Variants of a minibinder against a phosphopantothenoylcysteine decarboxylase-like protein

The starting design was a helical minibinder of 80 residues that sat against its target mainly through its first and third helices. The target was an opisthokont protein, or possibly one domain of it, similar to phosphopantothenoylcysteine decarboxylase (accession Q8BZB2). All structures and binding outcomes described here were computed, not measured.

Target sequence: MEEPRKPENPNFTNLLIFATGSVATIKLPLLVQSLSEFDVNIRVIVSPSATRFLFAEDIQSIEKIAPIYRNEDEWAQPWARGDTVLHIELRKWAEVMLIAPLSANSLAAMAAGMCPGLGLSVVRAWDTTMRKKILVAPAMNTQMWLHPLTAQQLDVLRSWGWVKILDPVAKLLACGDLGVGGMMEVTDIIAEVIKEVELVKMNDV

Starting binder sequence: GARSRELQIVLDMVEDFNIDPNEMLALLREHGGDIDFSGIEVRPAPGNIDPKVKRRAAKFAAKLSVEDQRELVRELEAAR

Here is the predicted structure of the unmutated complex.
Amino acid sequence: MEEPRKPENPNFTNLLIFATGSVATIKLPLLVQSLSEFDVNIRVIVSPSATRFLFAEDIQSIEKIAPIYRNEDEWAQPWARGDTVLHIELRKWAEVMLIAPLSANSLAAMAAGMCPGLGLSVVRAWDTTMRKKILVAPAMNTQMWLHPLTAQQLDVLRSWGWVKILDPVAKLLACGDLGVGGMMEVTDIIAEVIKEVELVKMNDV
Amino acid sequence: GARSRELQIVLDMVEDFNIDPNEMLALLREHGGDIDFSGIEVRPAPGNIDPKVKRRAAKFAAKLSVEDQRELVRELEAAR
Repeated sequence: MEEPRKPENPNFTNLLIFATGSVATIKLPLLVQSLSEFDVNIRVIVSPSATRFLFAEDIQSIEKIAPIYRNEDEWAQPWARGDTVLHIELRKWAEVMLIAPLSANSLAAMAAGMCPGLGLSVVRAWDTTMRKKILVAPAMNTQMWLHPLTAQQLDVLRSWGWVKILDPVAKLLACGDLGVGGMMEVTDIIAEVIKEVELVKMNDV
Repeated sequence: GARSRELQIVLDMVEDFNIDPNEMLALLREHGGDIDFSGIEVRPAPGNIDPKVKRRAAKFAAKLSVEDQRELVRELEAAR
């Protein structure tokens, strides 16, 4: 029998993490482990395409810290009158949401109001009163990042007021070209998330 | 063009994690399919890739068709 995960602490800020289909999802275990060092309760959503980048031991390491939700969990139990809808439950629970990585495909869906799964349904049902923020860390190859649709779709997200874009990084590639569109460094993502967590704590007291 | 999804994932990994082209060539030689490496130079690399990135890159390299492996070699040779 495995040791049960610690109960959530009501004094901690509730952080919902959603990982989408980018190679940067390989960094998800490090993100969760690092954020767990702070006063946050963590729940994780992984998209079907994100799971392609995680080994079973990665899933196990995350699950020691936080529950993992997938699309099929929305329909895991017989639905009865009075039962909560999972994406509504998660959006009510979350005080801060981090989408890392936000793939080009998920950015497009998000900007268009499409919600073909659990994580994007949480986004589509998000609180529009500006009290809760969604931080997004886009991650895509250079050609996708430089495409005019990327800028247009990010501007849609910015126009809502509750979405903060965690800018991708530039790096010098082995061939001498400048690569852009890679996900913000994990340490910088952590700093941005914790800044928002601290703002939430200030408003609660 | 007409790149497979697996080839594009490998190329995206090489870019995003800045994988040394010679290290990716070595991974393809070890884990790839049936292409002939006798005419392909694989130089020593620093070997500083995150082991999880390396394992995932190897997994996707193992899925590449012969044609995709040849295209990957061309891309990696051009990048070094």

Along binder helix 1, I9, M13 and F17 covered a hydrophobic patch formed by target V23, I26 and F53, while binder D12 and E15 hydrogen-bonded to target N141 and T142, respectively. Just past that helix, binder N18 and P21 lay along target L172 to A174. Helix 3 rested on target F53 and F55, and its K52 and R55 formed salt bridges with target D58 and E57. Each variant was made from the best design so far, called the incumbent, and compared with it.

The first variant changed R to W at position 5 in binder helix 1, where the arginine had sat close to another positive charge, target R52. With this mutation, the binder was predicted to grip the target worse, and the starting design remained the incumbent. The tryptophan lay against target R52. Elsewhere, binder N18 gained a hydrogen bond to the backbone of target A174, and binder A79 lost its backbone bond to target C175. Swapping the repelling charge for a bulky ring was apparently a poor trade.

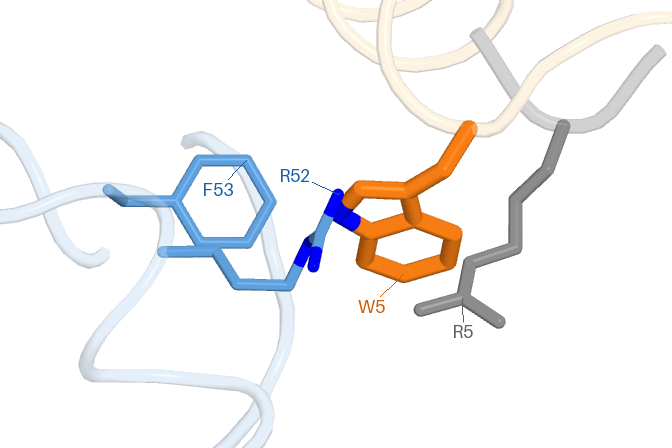
R to W at binder position 5 near target R52 and F53, with the old side chain in gray, the new one in orange and target residues in blue. In every panel, a dashed line is a polar contact in that particular model; only those that persist from model to model count as bonds in the text.

Next came D to L at position 12 in helix 1, where the aspartate had touched target V23 and N141 and hydrogen-bonded to the latter. The mutation seemed to diminish predicted affinity sharply and was dropped. The binder could no longer be placed reliably on the target, so new contacts could not be assigned. Leucine's side chain cannot form hydrogen bonds, which suggested that the polar link to target N141 had helped anchor the helix.

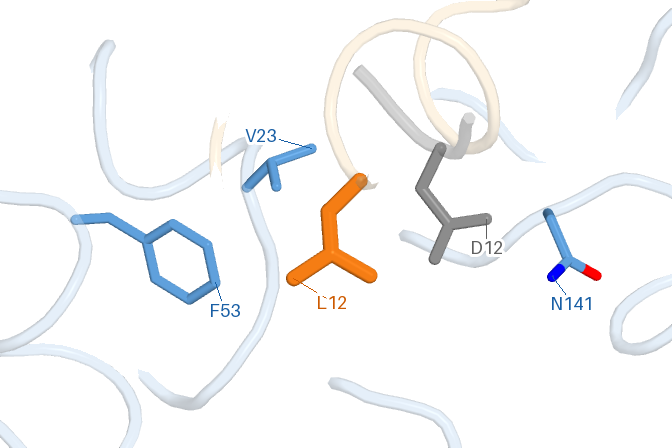
D to L at binder position 12, with target V23, F53 and N141.

Another variant changed R to E at position 5, again replacing the arginine beside target R52. What this did to modelled binding was strengthen it, and the variant became the incumbent. The glutamate formed a salt bridge with target R52, turning repulsion into attraction. Binder N18 also gained the bond to the backbone of target A174, but since that had appeared with tryptophan too, the charge reversal was the likelier cause.

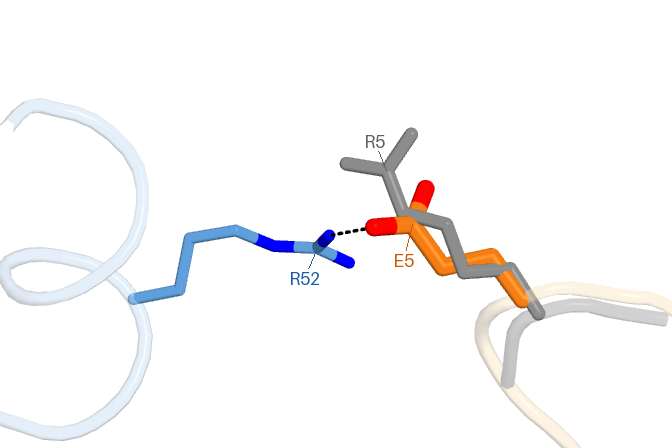
R to E at binder position 5, with target R52.

At position 16 in helix 1, D was changed to Y. The aspartate had touched target V23 and bonded through its backbone to target K171. This mutation in the binder strengthened predicted binding and was carried forward. The tyrosine kept both contacts, reached target A24, K27, G182 and M183, and hydrogen-bonded to K27. Its ring probably filled space that the short aspartate had left open, while still offering the lysine a polar partner.

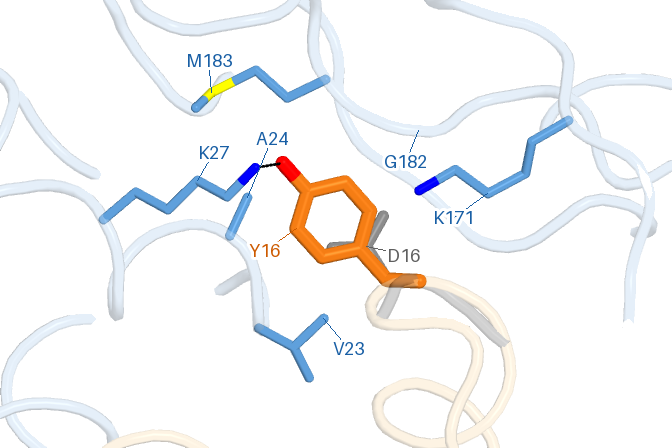
D to Y at binder position 16, with target V23, A24, K27, K171, G182 and M183.

The mutation E to D at position 6 shortened a helix 1 side chain that, in the incumbent, also formed a salt bridge with target R52. Set against the incumbent, this variant was predicted to be an equivalent binder, and it was not adopted. The aspartate made no lasting contact with the target. The bridge was seemingly dispensable, perhaps because binder E5 already paired with the same arginine.

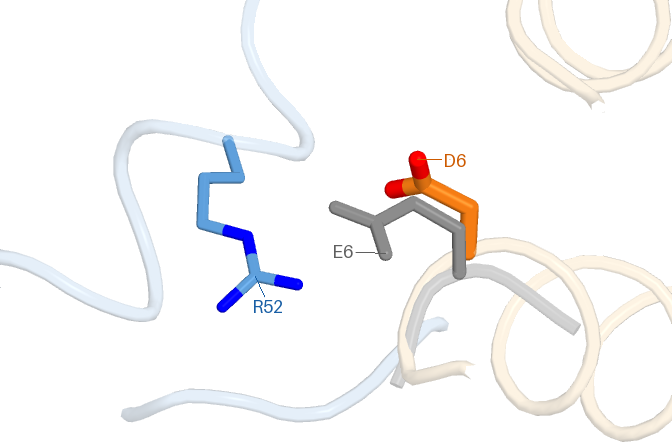
E to D at binder position 6, with target R52.

The next variant changed M to W at position 13 in helix 1, where the methionine had rested on target V23 and I26. With tryptophan there, the binder was expected to grip the target worse, so methionine stayed. The ring kept those contacts and added target F53, but binder Y16 lost both its packing and its hydrogen bond with target K27. The extra bulk may have disturbed the fit one helical turn away.

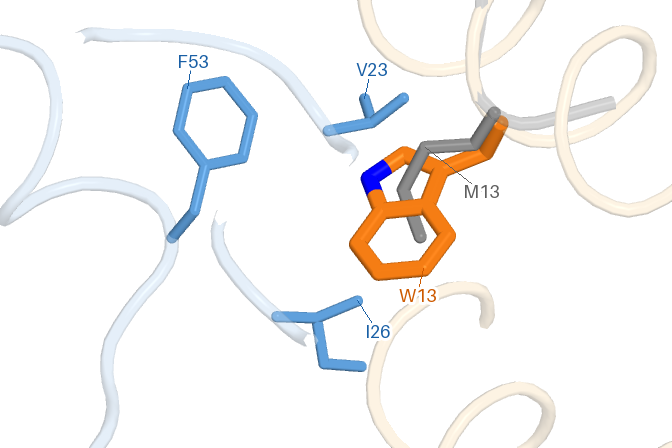
M to W at binder position 13, with target V23, I26 and F53.

In helix 3, R to K at position 55 replaced an arginine that leaned on target F55 and formed a salt bridge with target E57. The mutation seemed to leave computed affinity intact, and the incumbent stood. Lysine reproduced both interactions, as was reasonable for another long, positively charged side chain.

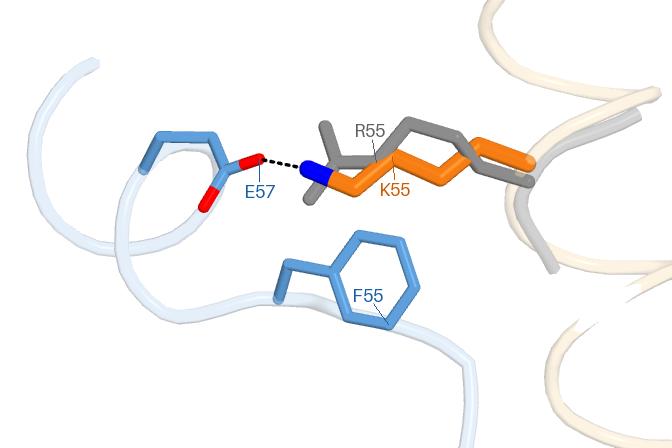
R to K at binder position 55, with target F55 and E57.

The same arginine, with its contacts to target F55 and E57, was then cut back by R to A at position 55. The predicted effect on binding was to leave it about as it was, and the incumbent was again retained. Alanine had no stable contact with the target. The salt bridge therefore appeared to contribute little, as is common for charge pairs that must compete with water.

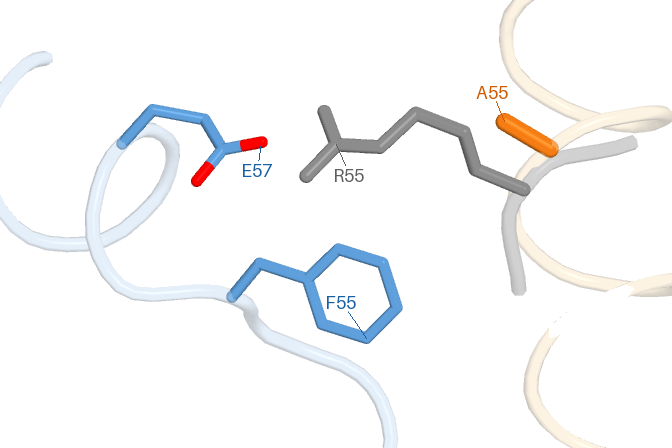
R to A at binder position 55, with target F55 and E57.

The mutation Y to E at position 16 replaced the tyrosine that lay among target V23, A24, K27, G182 and M183. This change left modelled binding essentially as it was, and tyrosine was kept. The glutamate still touched target V23, A24 and G182 and held the backbone bond to K171, while forming a salt bridge with K27 and a hydrogen bond to the backbone of M183. Binder D12 lost its packing against target N141. The new polar contacts plausibly made up for the missing ring, with glutamate reaching partners that the original aspartate had not.

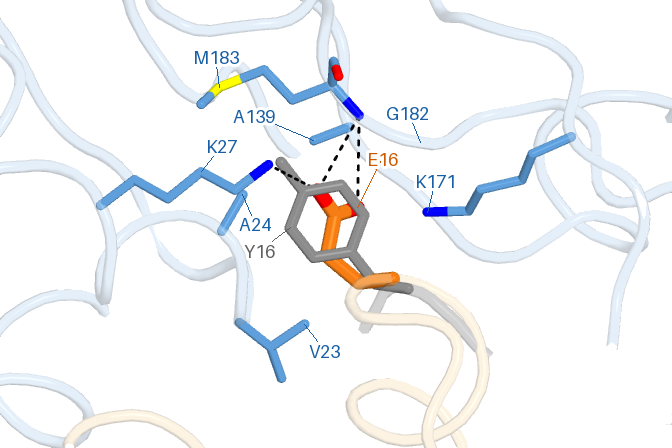
Y to E at binder position 16, with target residues including V23, A24, K27, G182 and M183.

One residue earlier in helix 1, E to R at position 15 replaced a glutamate that fitted against target N141, T142 and L173 and hydrogen-bonded to both the backbone and the side chain of T142. Compared with the incumbent, this variant was predicted to be a far weaker binder and was set aside. The arginine only grazed target N141. Binder D12 lost its contact with target V23 and its bond to N141, and binder E6 lost its bridge to target R52. Gains elsewhere, including a bridge from binder K59 to target E57, did not compensate. The site probably needed a hydrogen-bond acceptor, which arginine's side chain could not supply.

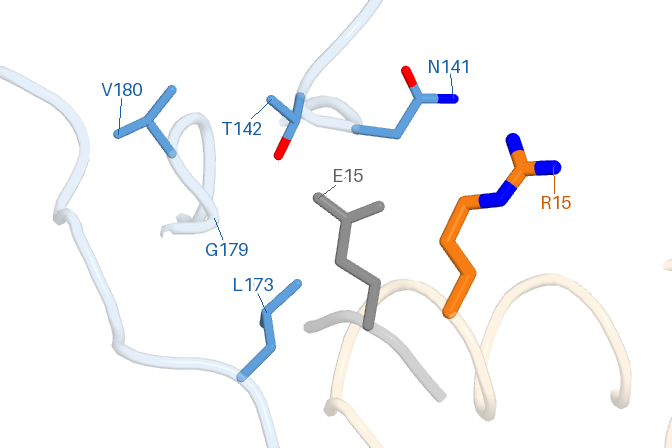
E to R at binder position 15, with target N141, T142, L173, G179 and V180.

In helix 3, R to A at position 56 removed a side chain that touched target I26, F53 and F55 and hydrogen-bonded to the backbone of target R52 and L54. With alanine there, the binder was predicted to grip the target better, and this variant became the incumbent. The alanine touched only target F55. Binder K59 took up a hydrogen bond to the backbone of target R52, while binder M13 lost contact with target I26. The contacts alone did not explain the gain, though the arginine may have been crowded or costly to bury against a hydrophobic surface.

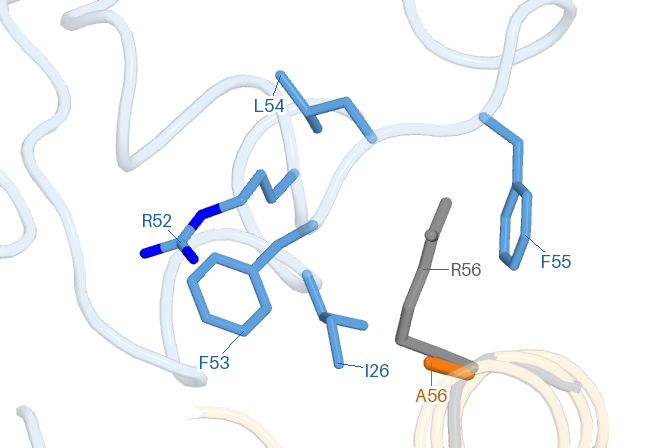
R to A at binder position 56, with target I26, R52, F53, L54 and F55.

The mutation E to D at position 15 shortened the glutamate that bonded to target T142 and lay against N141, T142 and L173. It appeared to diminish predicted affinity and was not kept. The aspartate preserved the hydrogen bonds but lost the packing. Binder D12 also came away from target V23, and binder Y16 from target K27, although Y16 gained a bond to the backbone of target M183. The helix may have had to shift for the shorter acid to reach its partner.

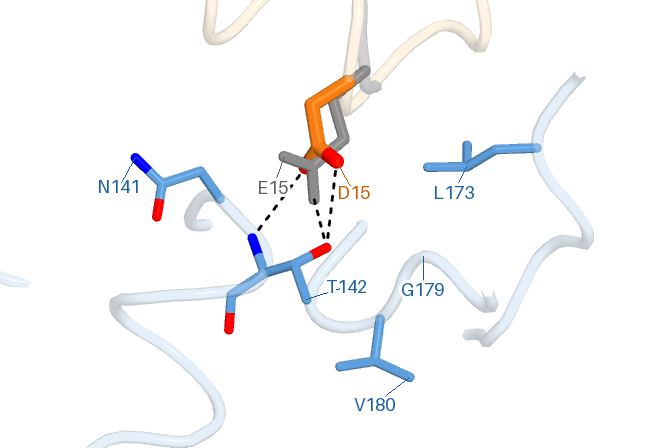
E to D at binder position 15, with target N141, T142, L173, G179 and V180.

Y to E at position 16 was then tried on the incumbent carrying A56, in which the tyrosine had the same contacts as before, including its hydrogen bond to target K27. What the mutation did to computed binding was leave it about level, so tyrosine remained. The glutamate again touched target V23, A24 and G182 and bonded to K171 and the backbone of M183. This time target K27 paired with binder D50, and binder A56 replaced binder K52 against target I26. A direct bridge from position 16 to the target lysine thus seemed unnecessary.

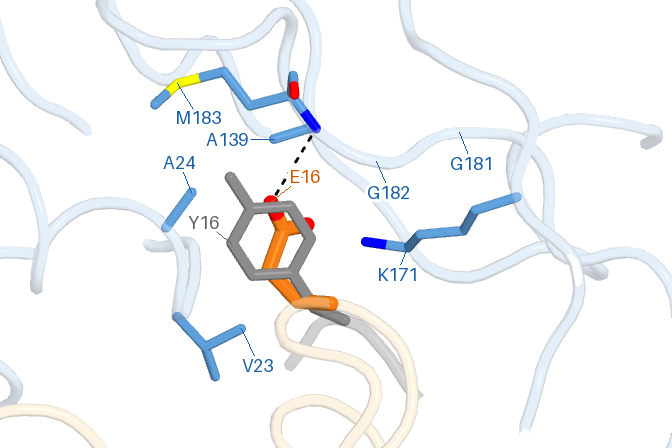
Y to E at binder position 16, with target residues including V23, A24, K171, G182 and M183.

The mutation E to Y at position 15 put an aromatic ring in place of the glutamate held by target N141, T142 and L173. This change in the binder greatly weakened predicted binding and was discarded. The tyrosine touched only target L173, and the hydrogen bonds to T142 were gone, though binder A56 gained contact with target I26. Together with the arginine and aspartate results, this suggested that the site needed both a carboxylate and the reach of glutamate.

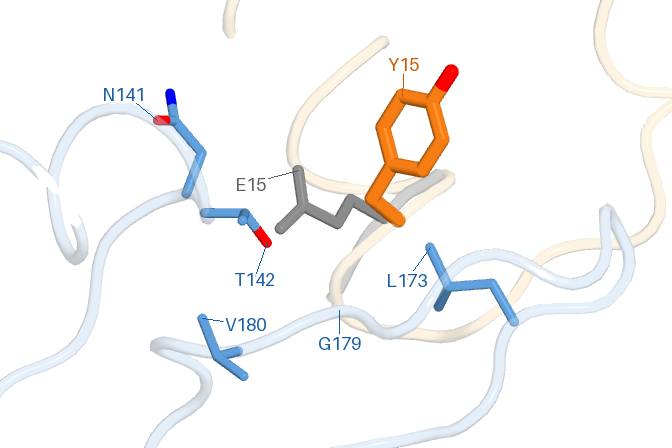
E to Y at binder position 15, with target N141, T142, L173, G179 and V180.

In helix 4, A to W at position 79 enlarged a residue that had only brushed target A174 and C175. Set against the incumbent, the variant was modelled as an equivalent binder and was not taken up. The tryptophan settled against target L173 and C175. So near the end of the binder chain, the added packing may have been too peripheral or mobile to matter.

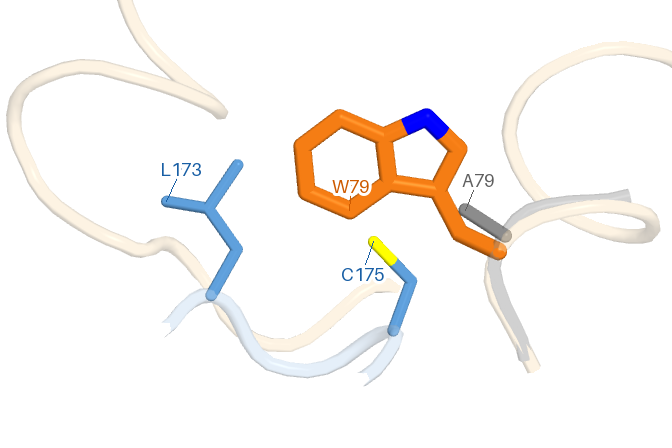
A to W at binder position 79, with target L173 and C175.

The mutation M to L at position 13 replaced a methionine that by then touched only target V23. It seemed to leave predicted affinity intact, and the incumbent stayed. Leucine made the same contact, while binder A56 lost its touch on target F55. A moderately sized hydrophobic residue apparently sufficed where tryptophan had been too large.

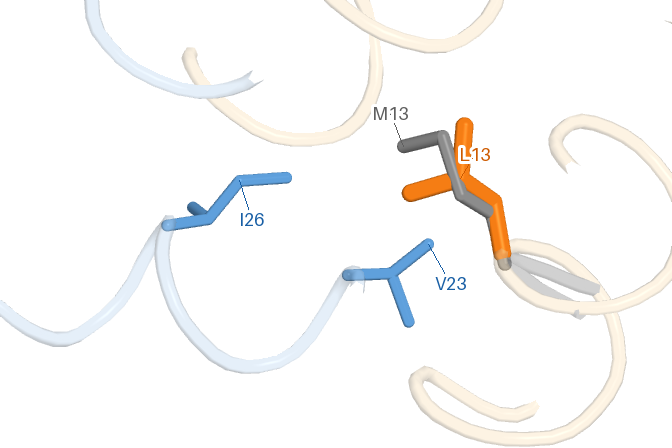
M to L at binder position 13, with target V23 and I26.

The best design overall carried three mutations: R to E at position 5, D to Y at position 16 and R to A at position 56. It was predicted to bind far better than the starting design, and its interface was modelled with confidence.

Final binder sequence: GARSEELQIVLDMVEYFNIDPNEMLALLREHGGDIDFSGIEVRPAPGNIDPKVKRAAAKFAAKLSVEDQRELVRELEAAR

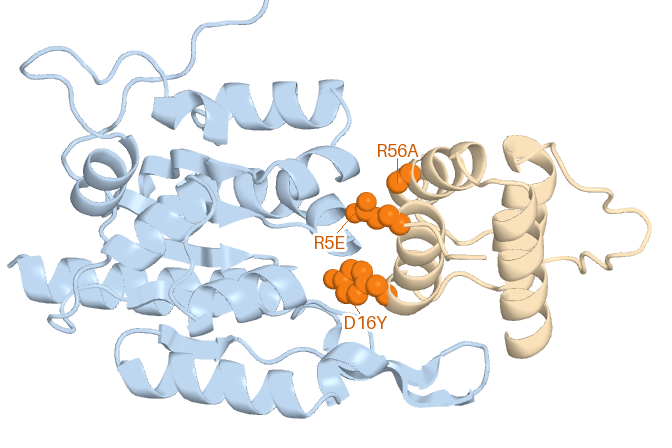
The whole final complex, with the target in pale blue, the binder in pale orange and the side chains that differ from the start as orange spheres.

The predictions favored a binder anchored by two acidic residues on helix 1, with D12 bonding to target N141 and E15 to target T142. They also favored an acid at binder position 5 opposite target R52, and a side chain at position 16 long enough to reach target A24 and G182, where tyrosine and glutamate served about equally. Methionine or leucine suited position 13, and alanine was preferred to arginine at position 56, facing target F55. Binder I9, F17 and F60 supplied further hydrophobic contact and N18 bonded to the target backbone, though none of these was varied. Binder positions 6, 55 and 79 were indifferent to the changes tried. The choices to avoid, by these predictions, were leucine in place of the acid at position 12, a shorter, basic or aromatic residue at position 15, tryptophan at position 5 or 13, and arginine at position 5 or 56.